The surface this antibody covers is mostly loop: an extended stretch of the target with exposed backbone, flanked by a partly hydrophobic helical patch and by the acidic end of the chain. The target is a VapB-type antitoxin from Acidianus, or possibly one domain of it.

Target sequence: MKIKIWKEWYDILLKLSKDKRTTLEELIKEIMKTKDCINLPRVNTSKKKEINLNLNYTEKEVLERIEKFLFCD

Starting antibody Fv: VH: EVQLVQSGAEVKKPGESLKISCKGSGYPFTDSNDGWVRQMPGKGLEWMGIINNYYSYARYSPSFQGQVTISADKSITTAYLQWSSLKASDTAMYYCARWRRGGDLRFDYWGQGTLVTVSS VL: DIVMTQTPLSSPVTLGQPASISCRSSQSLLNSNGNNYLSWLQQRPGQPPRLLIYKASNRDSGVPDRFSGSGAGTDFTLKISRVEAEDVGVYYCMQLYQVPLTFGGGTKVEIK

A model of the two together, with the target as the first chain:
């Protein structure tokens, strides 16, 4: 599936995946399975990045869960 | 009881390295973020950056990006702020503060501060 | 970056009288969830900052009820209904809406 995500959110997730020594797709898959969150401060968003994921969710479901994971709000 | 205890005052020369610490206790350390704040003598507060203690993921103010390193060691519930090469302009008080995971977006507990003096 | 502007710079107050401190942000701090991510901090002489108010109007645990916060969007106010000697210090607003997190320039409250 394709999703359009804020580049700033993508950069955070990419950094986290590298620090956990996993892929971005595997990190997002794990995020979708949990209700955990990391409560980062929000970031200024300017442009979106398109990414391809092998997941069985809608774009809306993925983006909403990523937002809750990053910011806990 | 929640406490943040910072390492003691430092007197350094320009060009020297330094690592100061902030030890948290009385709460699950990995359930929090630690922020670092600078206060130059007679001046206001400046946010330097924040680290998520579970993922060890740090975010920096643009003014401090590349100037300092923020890290954490969850085995001893301690966050760190470090410089590879100090400048006289780094003379300031440095505070750590806790940002609780899943909380209401606030720095609710603050360390006592670490005074860093850099002079030739 | 969100610029936080505090007024006044200094607030000399007669003991027992009210004080009012203003904080204005260059952008709205109102999140889509209805919360304004604005905190007020107190720094007594020689001490670290202490949280007073979070999300514009919520007092932190142990903060006396003479402290109150109000406002929304870009305009916020901290009020001290009756200033006591222990309230001497510098007060800062701080936005936690987005990185970089930023502070106001501070307001010194002192007894005249």
């Amino acid at each position: 599936m394709k999703i359009k995500i804020w580049k700033e959110w993508y950069d955070i997730l990419l950094k986290l995946s590298k620090d956990k020594r996993t892929t971005l797709e595997e990190l997002i898959k794990e995020i979708m399975k949990t209700k955990d969150c990391i409560n980062l401060p929000r970031v200024n968003t300017s442009k979106k990045k398109e990414i391809n994921l092998n997941l069985n969710y809608t774009e809306k479901e993925v983006l909403e869960r990523i937002e809750k994971f990053l910011f806990c709000d | 009881e929640v406490q943040l205890v910072q390492s003691g005052a430092e007197v350094k020369k320009p060009g020297e390295s330094l690592k100061i610490s902030c030890k948290g206790s009385g709460y699950p350390f990995t359930d929090s973020n630690d922020g670092w704040v600078r206060q130059m003598p007679g001046k206001g507060l400046e946010w330097m950056g924040i680290i998520n203690n579970y993922y060890s993921y740090a975010r920096y103010s643009p003014s401090f990006q590349g100037q300092v390193t923020i890290s954490a060691d969850k085995s001893i519930t301690t966050a760190y702020l470090q410089w590879s090469s100090l400048k006289a302009s780094d003379t300031a008080m440095y505070y750590c503060a806790r940002w609780r995971r899943g909380g209401d977006l606030r720095f609710d507990y603050w360390g006592q501060g670490t005074l860093v003096t850099v002079s030739s | 970056d969100i610029v936080m502007t505090q007024t006044p710079l200094s607030s000399p107050v007669t003991l027992g009288q009210p004080a009012s401190i203003s904080c204005r942000s260059s952008q709205s701090l109102l999140n889509s969830n209805g919360n304004n991510y604005l905190s007020w901090l107190q720094q007594r002489p020689g001490q670290p900052p202490r949280l007073l108010i979070y999300k514009a109007s919520n007092r932190d645990s142990g903060v006396p009820d003479r402290f109150s916060g109000s406002g929304a969007g870009t305009d916020f106010t901290l009020k001290i209904s009756r200033v006591e000697a222990e309230d001497v210090g510098v007060y800062y607003c701080m936005q936690l809406y987005q990185v970089p997190l930023t502070f106001g320039g501070g307001t010194k409250v002192e007894i005249k």

Every structure and every effect on binding described here comes from a computer prediction, not from a measurement. Binder residues carry the prefix HC (heavy chain) or LC (light chain), and unprefixed residues belong to the target. Numbering is sequential along each chain.

At the start, HC Tyr55 and HC Tyr57 lie against the helical patch. HC Asn33, HC Asn52 and CDR-H3 form hydrogen bonds along the loop from Cys37 to Asn39, while HC Ile50, HC Trp99 and LC Val99 surround Pro41.

The first mutant, HC R101W + LC Y97Q, scores below the starting design. HC Arg101 in CDR-H3 hydrogen-bonds to the backbone of Cys37 and rests against Cys37 and Asn39, whereas LC Tyr97 only grazes Arg42. The mutant cannot be placed reliably on the target, so its contacts are unknown. A rigid indole may be a poor substitute for arginine's flexible reach.

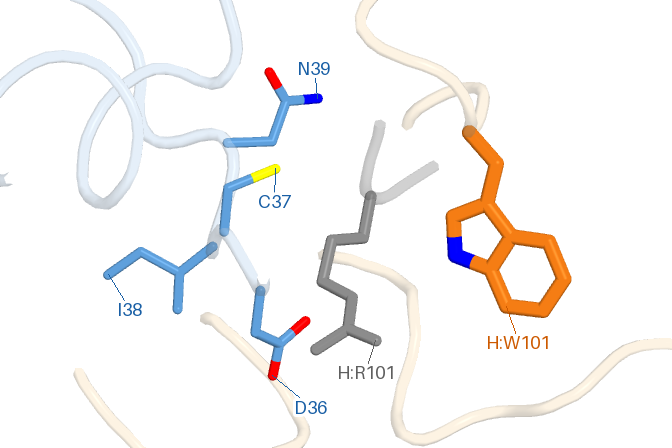
HC R101W is overlaid on the starting pose near Cys37, Ile38 and Asn39, with the old side chain gray, the new one orange and target residues blue. These views use one predicted model apiece and draw its polar contacts as dashes; the discussion ignores those that don't recur across predictions.

HC R100N + HC L105R is predicted to boost binding and becomes the current lead. HC position 100 bonds to Asn39 through its backbone, and asparagine preserves that bond. HC Leu105 hardly reaches Asn39, but arginine in its place forms a salt bridge with Asp73, despite the nearby positive charge of Arg42. HC Gly102 gains a backbone hydrogen bond to Asn39, while HC Arg101 and LC Gln98 lose some packing. The salt bridge is a plausible source of the gain, although neither mutation is tested alone.

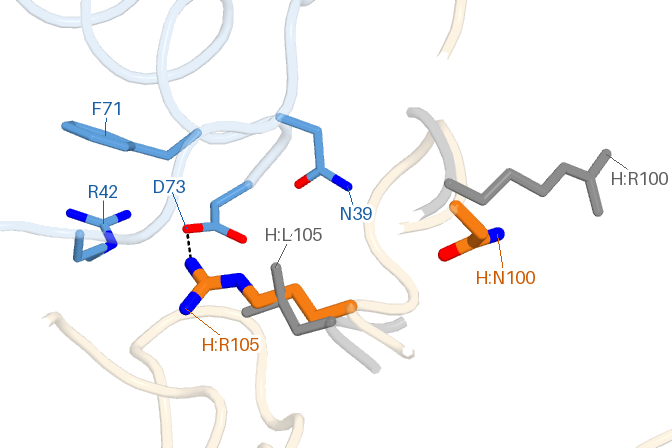
HC R100N + HC L105R is shown with Asn39, Arg42 and Asp73.

With HC R105I + LC N31E, the modelled interface deteriorates. Isoleucine gives up the bridge to Asp73 and only brushes Asn39, and the HC Gly102 hydrogen bond disappears. LC Asn31, at the fringe of Arg42 and Asp73, becomes a glutamate that pairs with Arg42. This new salt bridge apparently does not repay the losses.

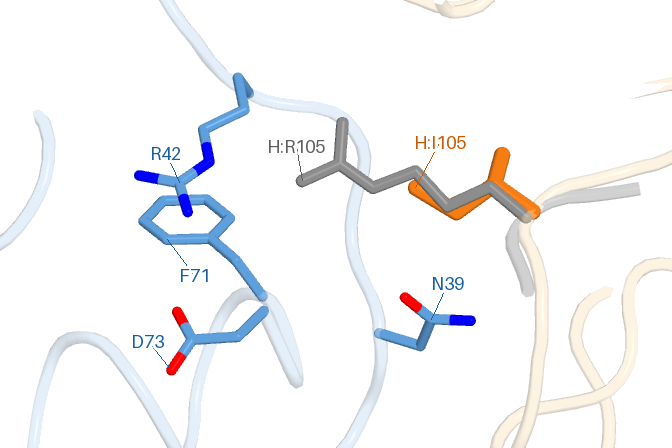
HC R105I is shown with Asn39, Arg42 and Asp73.

HC W99F + HC G103F is predicted to be very harmful. In the current lead, HC Trp99 lies against Asn39 and Pro41 and hydrogen-bonds to the Asn39 backbone, while HC Gly103 just reaches Cys72. No dependable model of the mutant complex emerges. Phenylalanine lacks tryptophan's breadth and its hydrogen-bond donor, and a large ring in place of glycine could also distort CDR-H3.

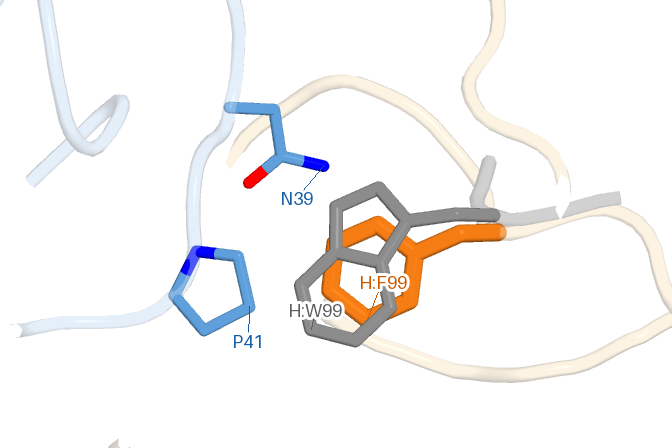
HC W99F is shown beside Asn39 and Pro41.

HC Y54F + HC R105E scores far below the current lead. The first mutation removes a hydroxyl from a residue that skims Lys20. The second puts a negative charge where arginine pairs with Asp73. Repulsion from that aspartate is a reasonable suspicion, but the mutant's placement is too uncertain to confirm it.

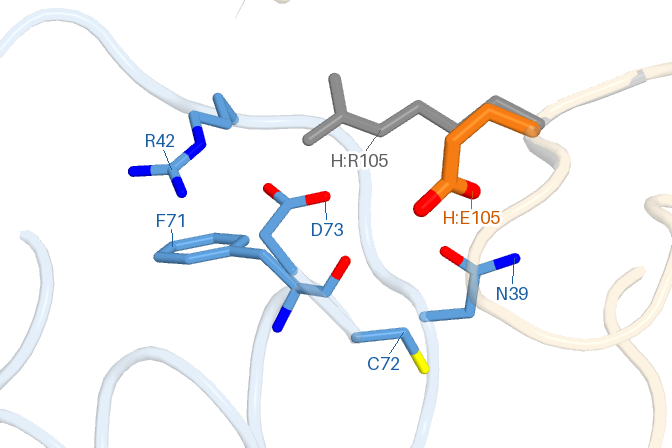
HC R105E is overlaid on the current lead's pose near Arg42, Cys72 and Asp73.

HC Y55L + LC L101Y is predicted to bind more weakly. HC Tyr55 in CDR-H2 nestles among Leu16, Lys20, Ile38 and Phe69. Its replacement instead touches Leu40 and makes a backbone hydrogen bond to Lys15. Neighbors adjust, with HC Tyr57 leaving Leu16 and Leu40 and other HC residues gaining packing along the loop. LC Tyr101 stays marginal, glancing off Arg42 as well as Pro41. These mixed changes do not reveal which mutation is responsible.

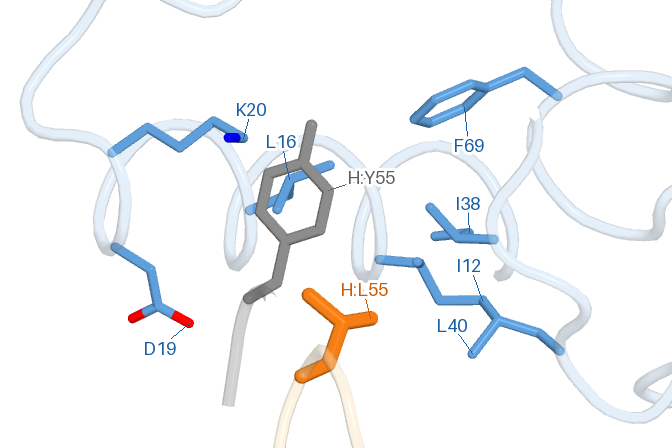
HC Y55L is shown among Leu16, Lys20, Ile38, Leu40 and Phe69.

The pair HC R105L + LC V99L is predicted to diminish binding. Restoring leucine at HC position 105 removes the Asp73 salt bridge, and the HC Gly102 bond to Asn39 goes too. In CDR-L3, LC Leu99 retains valine's contact with Pro41 and its backbone bond to Arg42, but loses Val43. A longer hydrophobic side chain does not necessarily cover more of the target.

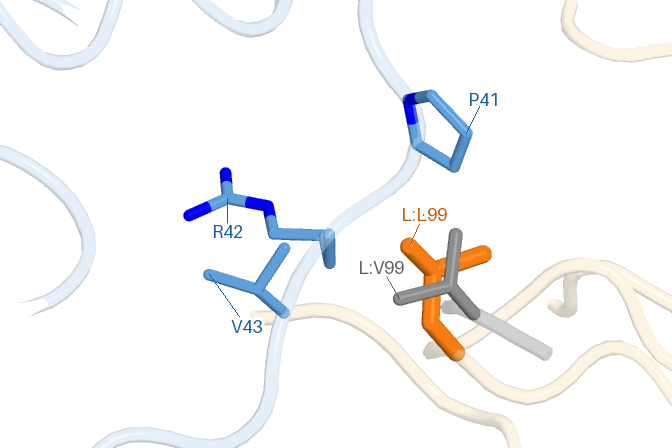
LC V99L is shown with Pro41, Arg42 and Val43.

For HC Y57Q + LC N31K, predicted binding is much weaker, and no trustworthy arrangement is found. The mutant loses a ring that covers Ile12, Lys15, Leu16 and Leu40, and it adds a positive charge at a CDR-L1 position bordering Arg42 and Asp73. Lost packing or repulsion from Arg42 might contribute, but the two cannot be separated.

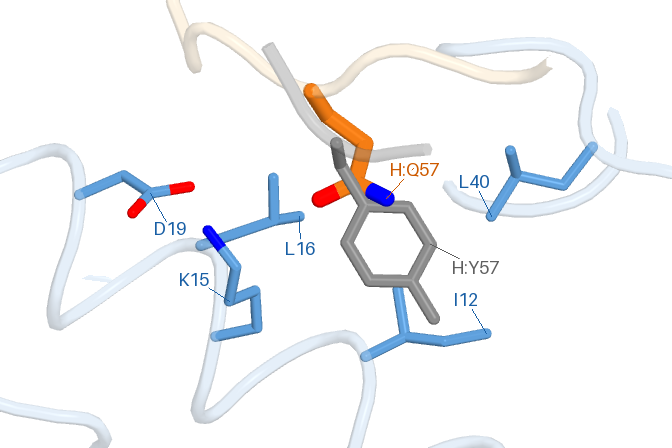
HC Y57Q is shown with Ile12, Lys15, Leu16 and Leu40.

HC Y55R + HC S56L is predicted to diminish binding sharply. Arginine replaces the tyrosine that sits against Leu16, Lys20, Ile38 and Phe69, and leucine replaces a serine with no stable target contact. The new contacts cannot be assigned with confidence. A positive charge is probably ill suited to a largely hydrophobic patch edged by lysine.

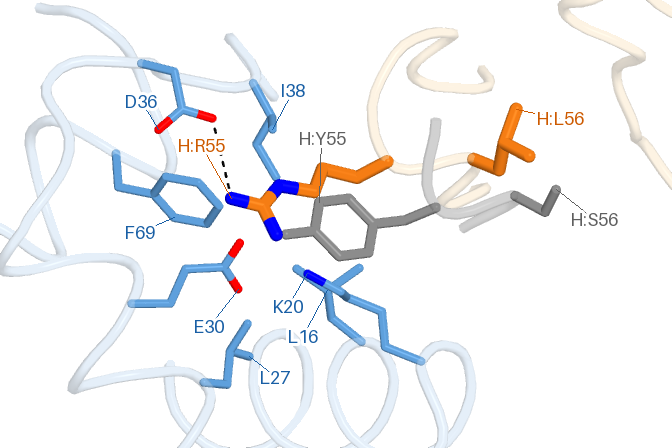
HC Y55R + HC S56L is shown with Leu16, Lys20, Ile38 and Phe69.

With HC Y55L + LC Q98V, the modelled interface improves, and both mutations join the current lead. This time HC Leu55 settles against Leu16, Ile38 and Leu40, giving up tyrosine's contacts with Lys20 and Phe69. LC Val98 keeps glutamine's contact with Arg42 and trades a hydrogen bond to Asn44 for packing against Val43 and Asn44. HC Asn52 gains a bond to the Asn39 backbone and HC Asn33 reaches Pro41, while HC Tyr57 again leaves Leu16 and Leu40. Compact aliphatic groups seem to fit both sites. HC Y55L has now appeared in mutants with opposite outcomes, which shows the risk of judging a mutation from a single pairing.

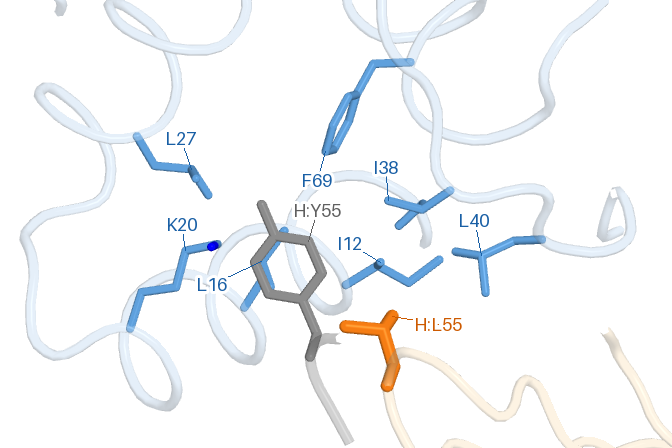
HC Y55L is shown with Leu16, Ile38, Leu40 and Phe69.

HC W99R + LC V98Q scores far below this new lead, in which HC Trp99 simply rests on Pro41. Arginine there still touches Pro41 and adds hydrogen bonds to Asn39, yet HC Asn33 loses Pro41 and HC Asn52 loses its bond to the Asn39 backbone. LC Gln98 keeps Arg42 but lets go of Val43 and Asn44. The added hydrogen bonds appear to be worth less than the surrounding fit that is lost.

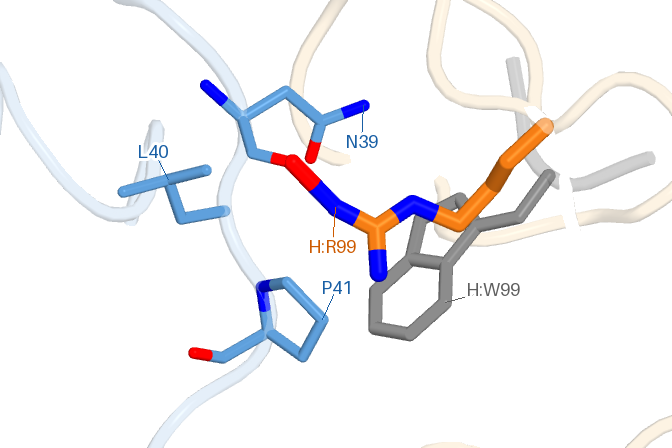
HC W99R is shown beside Asn39, Leu40 and Pro41.

LC N33V + LC Y97W is predicted to be harmful. Tryptophan turns a faint contact with Arg42 into real packing, while valine loses asparagine's slight touch on Asp73. Elsewhere, HC Arg101 parts from Cys72 and LC Val98 from Asn44. The larger ring may unsettle its neighbors, or the acidic chain end may prefer a polar residue nearby.

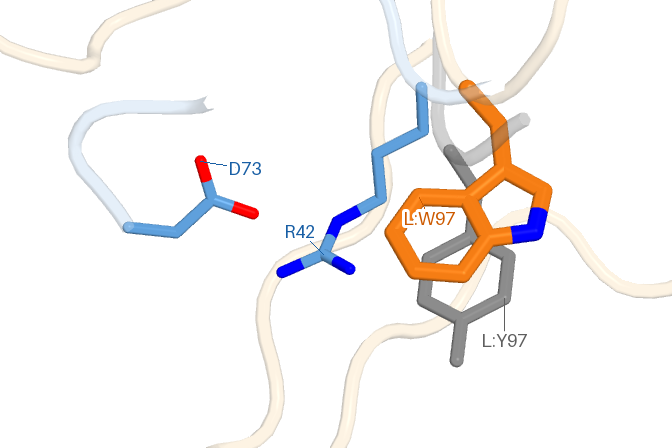
LC Y97W is shown with Arg42 and Asp73.

HC W99S + LC Y97R is predicted to bind far more weakly, and its position on the target is unresolved. Serine is probably too small to replace tryptophan against Pro41. In addition, arginine at LC position 97 could repel Arg42, which the original tyrosine only grazes.

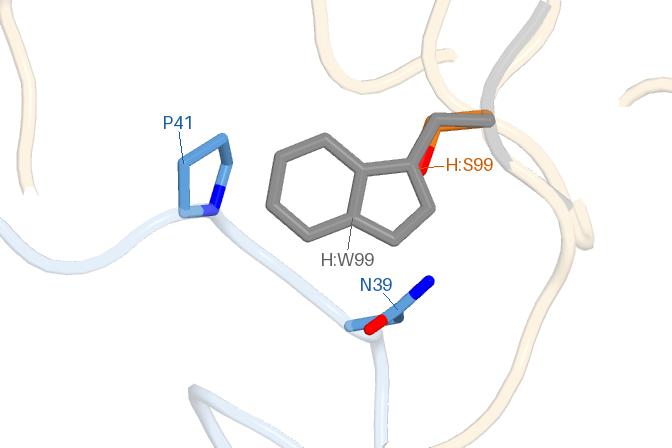
HC W99S is shown with Asn39 and Pro41.

Under HC I50S + HC W99S, the modelled interface deteriorates severely. Both original side chains press on Pro41, and neither serine does: HC Ser50 has no lasting contact, and HC Ser99 scarcely meets Asn39. HC Asn33 also leaves Pro41, and both it and HC Asn52 lose their bonds to the Asn39 backbone. New contacts with Leu16, Ile38 and Asp73 do not compensate. This suggests that packing around the proline helps hold the loop in register for hydrogen bonding.

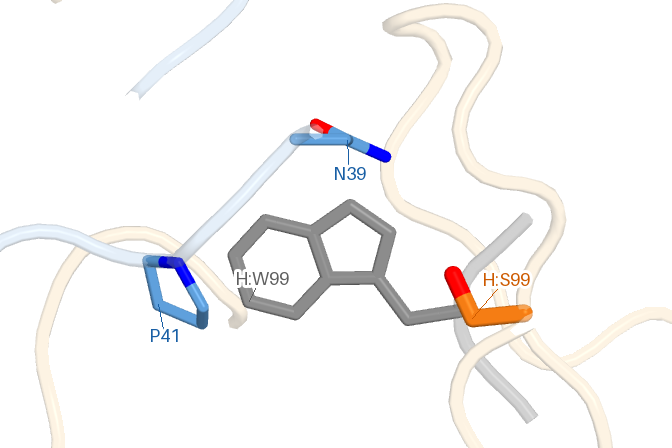
HC W99S is shown next to Asn39 and Pro41.

HC Y54F + LC Y37D scores below the current lead. Phenylalanine lies against Ile38 just as tyrosine does. LC Tyr37 lightly touches Asp73, whereas aspartate makes no steady contact and may be disfavored near that acidic residue. HC contacts with Cys37, Asn39 and Pro41 also lapse, for no evident local reason.

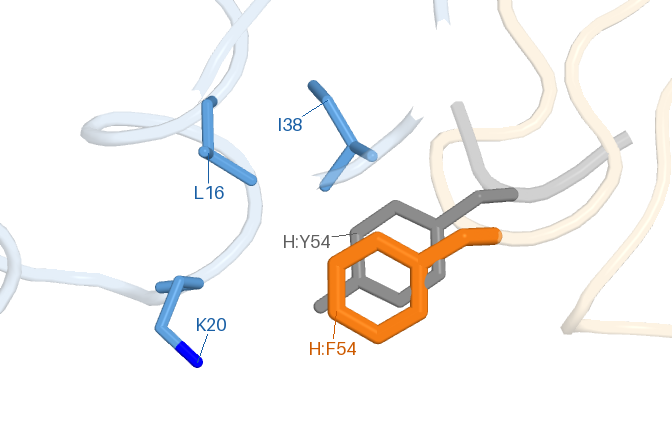
HC Y54F is shown with Leu16, Lys20 and Ile38.

HC Y57N + LC N31G is predicted to bind more tightly and is carried forward as the current lead. By now HC Tyr57 covers only Ile12 and Lys15, and asparagine exchanges these for a faint touch on Leu40. Glycine removes the marginal contacts of LC Asn31 with Arg42 and Asp73. The contacts do not explain the gain, though they do show that this lead can do without a ring at HC position 57.

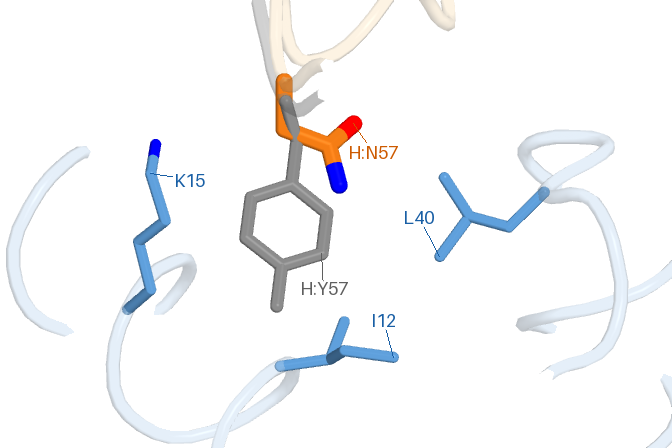
HC Y57N is shown with Ile12, Lys15 and Leu40.

HC N52I + HC G102H is predicted to be strongly harmful. Isoleucine keeps the contact with Leu40 but cannot make asparagine's hydrogen bonds to the backbone of Ile38 and Asn39. Neither glycine nor histidine at HC position 102 holds a steady contact here. The antibody shifts, gaining CDR-H3 bonds to Asn39 while HC Asn33 and HC Ile50 come away from Pro41. Losing the asparagine anchor is a likely cause, although histidine could also reshape CDR-H3.

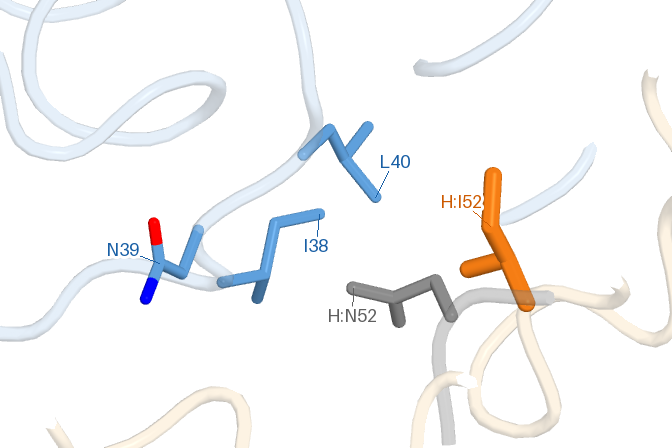
HC N52I is shown with Ile38, Asn39 and Leu40.

The best design overall carries HC Y55L + HC Y57N + HC R100N + HC L105R + LC N31G + LC Q98V. It scores far above the starting antibody, and its interface is predicted with moderate confidence.

Final design: VH: EVQLVQSGAEVKKPGESLKISCKGSGYPFTDSNDGWVRQMPGKGLEWMGIINNYLSNARYSPSFQGQVTISADKSITTAYLQWSSLKASDTAMYYCARWNRGGDRRFDYWGQGTLVTVSS VL: DIVMTQTPLSSPVTLGQPASISCRSSQSLLGSNGNNYLSWLQQRPGQPPRLLIYKASNRDSGVPDRFSGSGAGTDFTLKISRVEAEDVGVYYCMQLYVVPLTFGGGTKVEIK

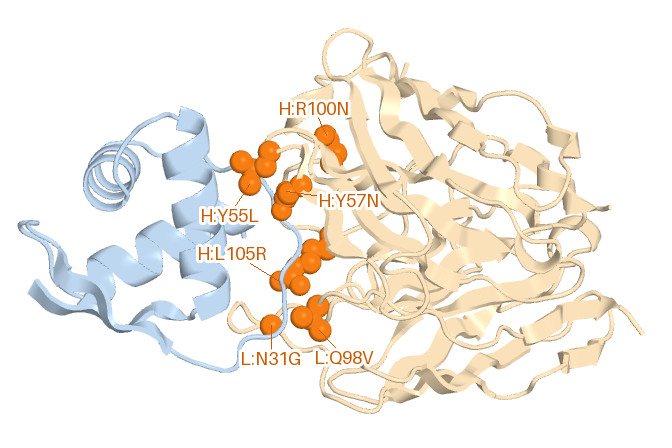
The whole final complex is shown with the target pale blue, the binder pale orange and the side chains that differ from the start as orange spheres.

Against this target, the predictions favor a binder that grips the loop from Cys37 to Asn44 with both hydrogen bonds and hydrophobic packing. Small amides at HC positions 33 and 52 bond to the exposed backbone around Ile38 and Asn39. Beside them, HC Ile50 and HC Trp99 supply nonpolar bulk against Pro41, HC Arg101 lies along Cys37, Asn39 and Cys72, and LC Val99 pairs its backbone with that of Arg42.

Around this core, the predictions favor arginine at HC position 105 to meet Asp73, and the combination of HC Leu55 against Leu16, Ile38 and Leu40 with LC Val98 against Val43 and Asn44. Asparagine at HC position 57 and glycine at LC position 31 are favored together despite making little contact. Because the mutations come in pairs, each single-position preference remains an inference.

The predictions argue against replacing HC Trp99, removing the hydrogen-bonding side chain of HC Asn52, or giving up the positive charge facing Asp73. They also caution against placing a charge on the hydrophobic patch, and against accepting a new salt bridge or hydrogen bond at the expense of the existing fit around Asn39 and Pro41.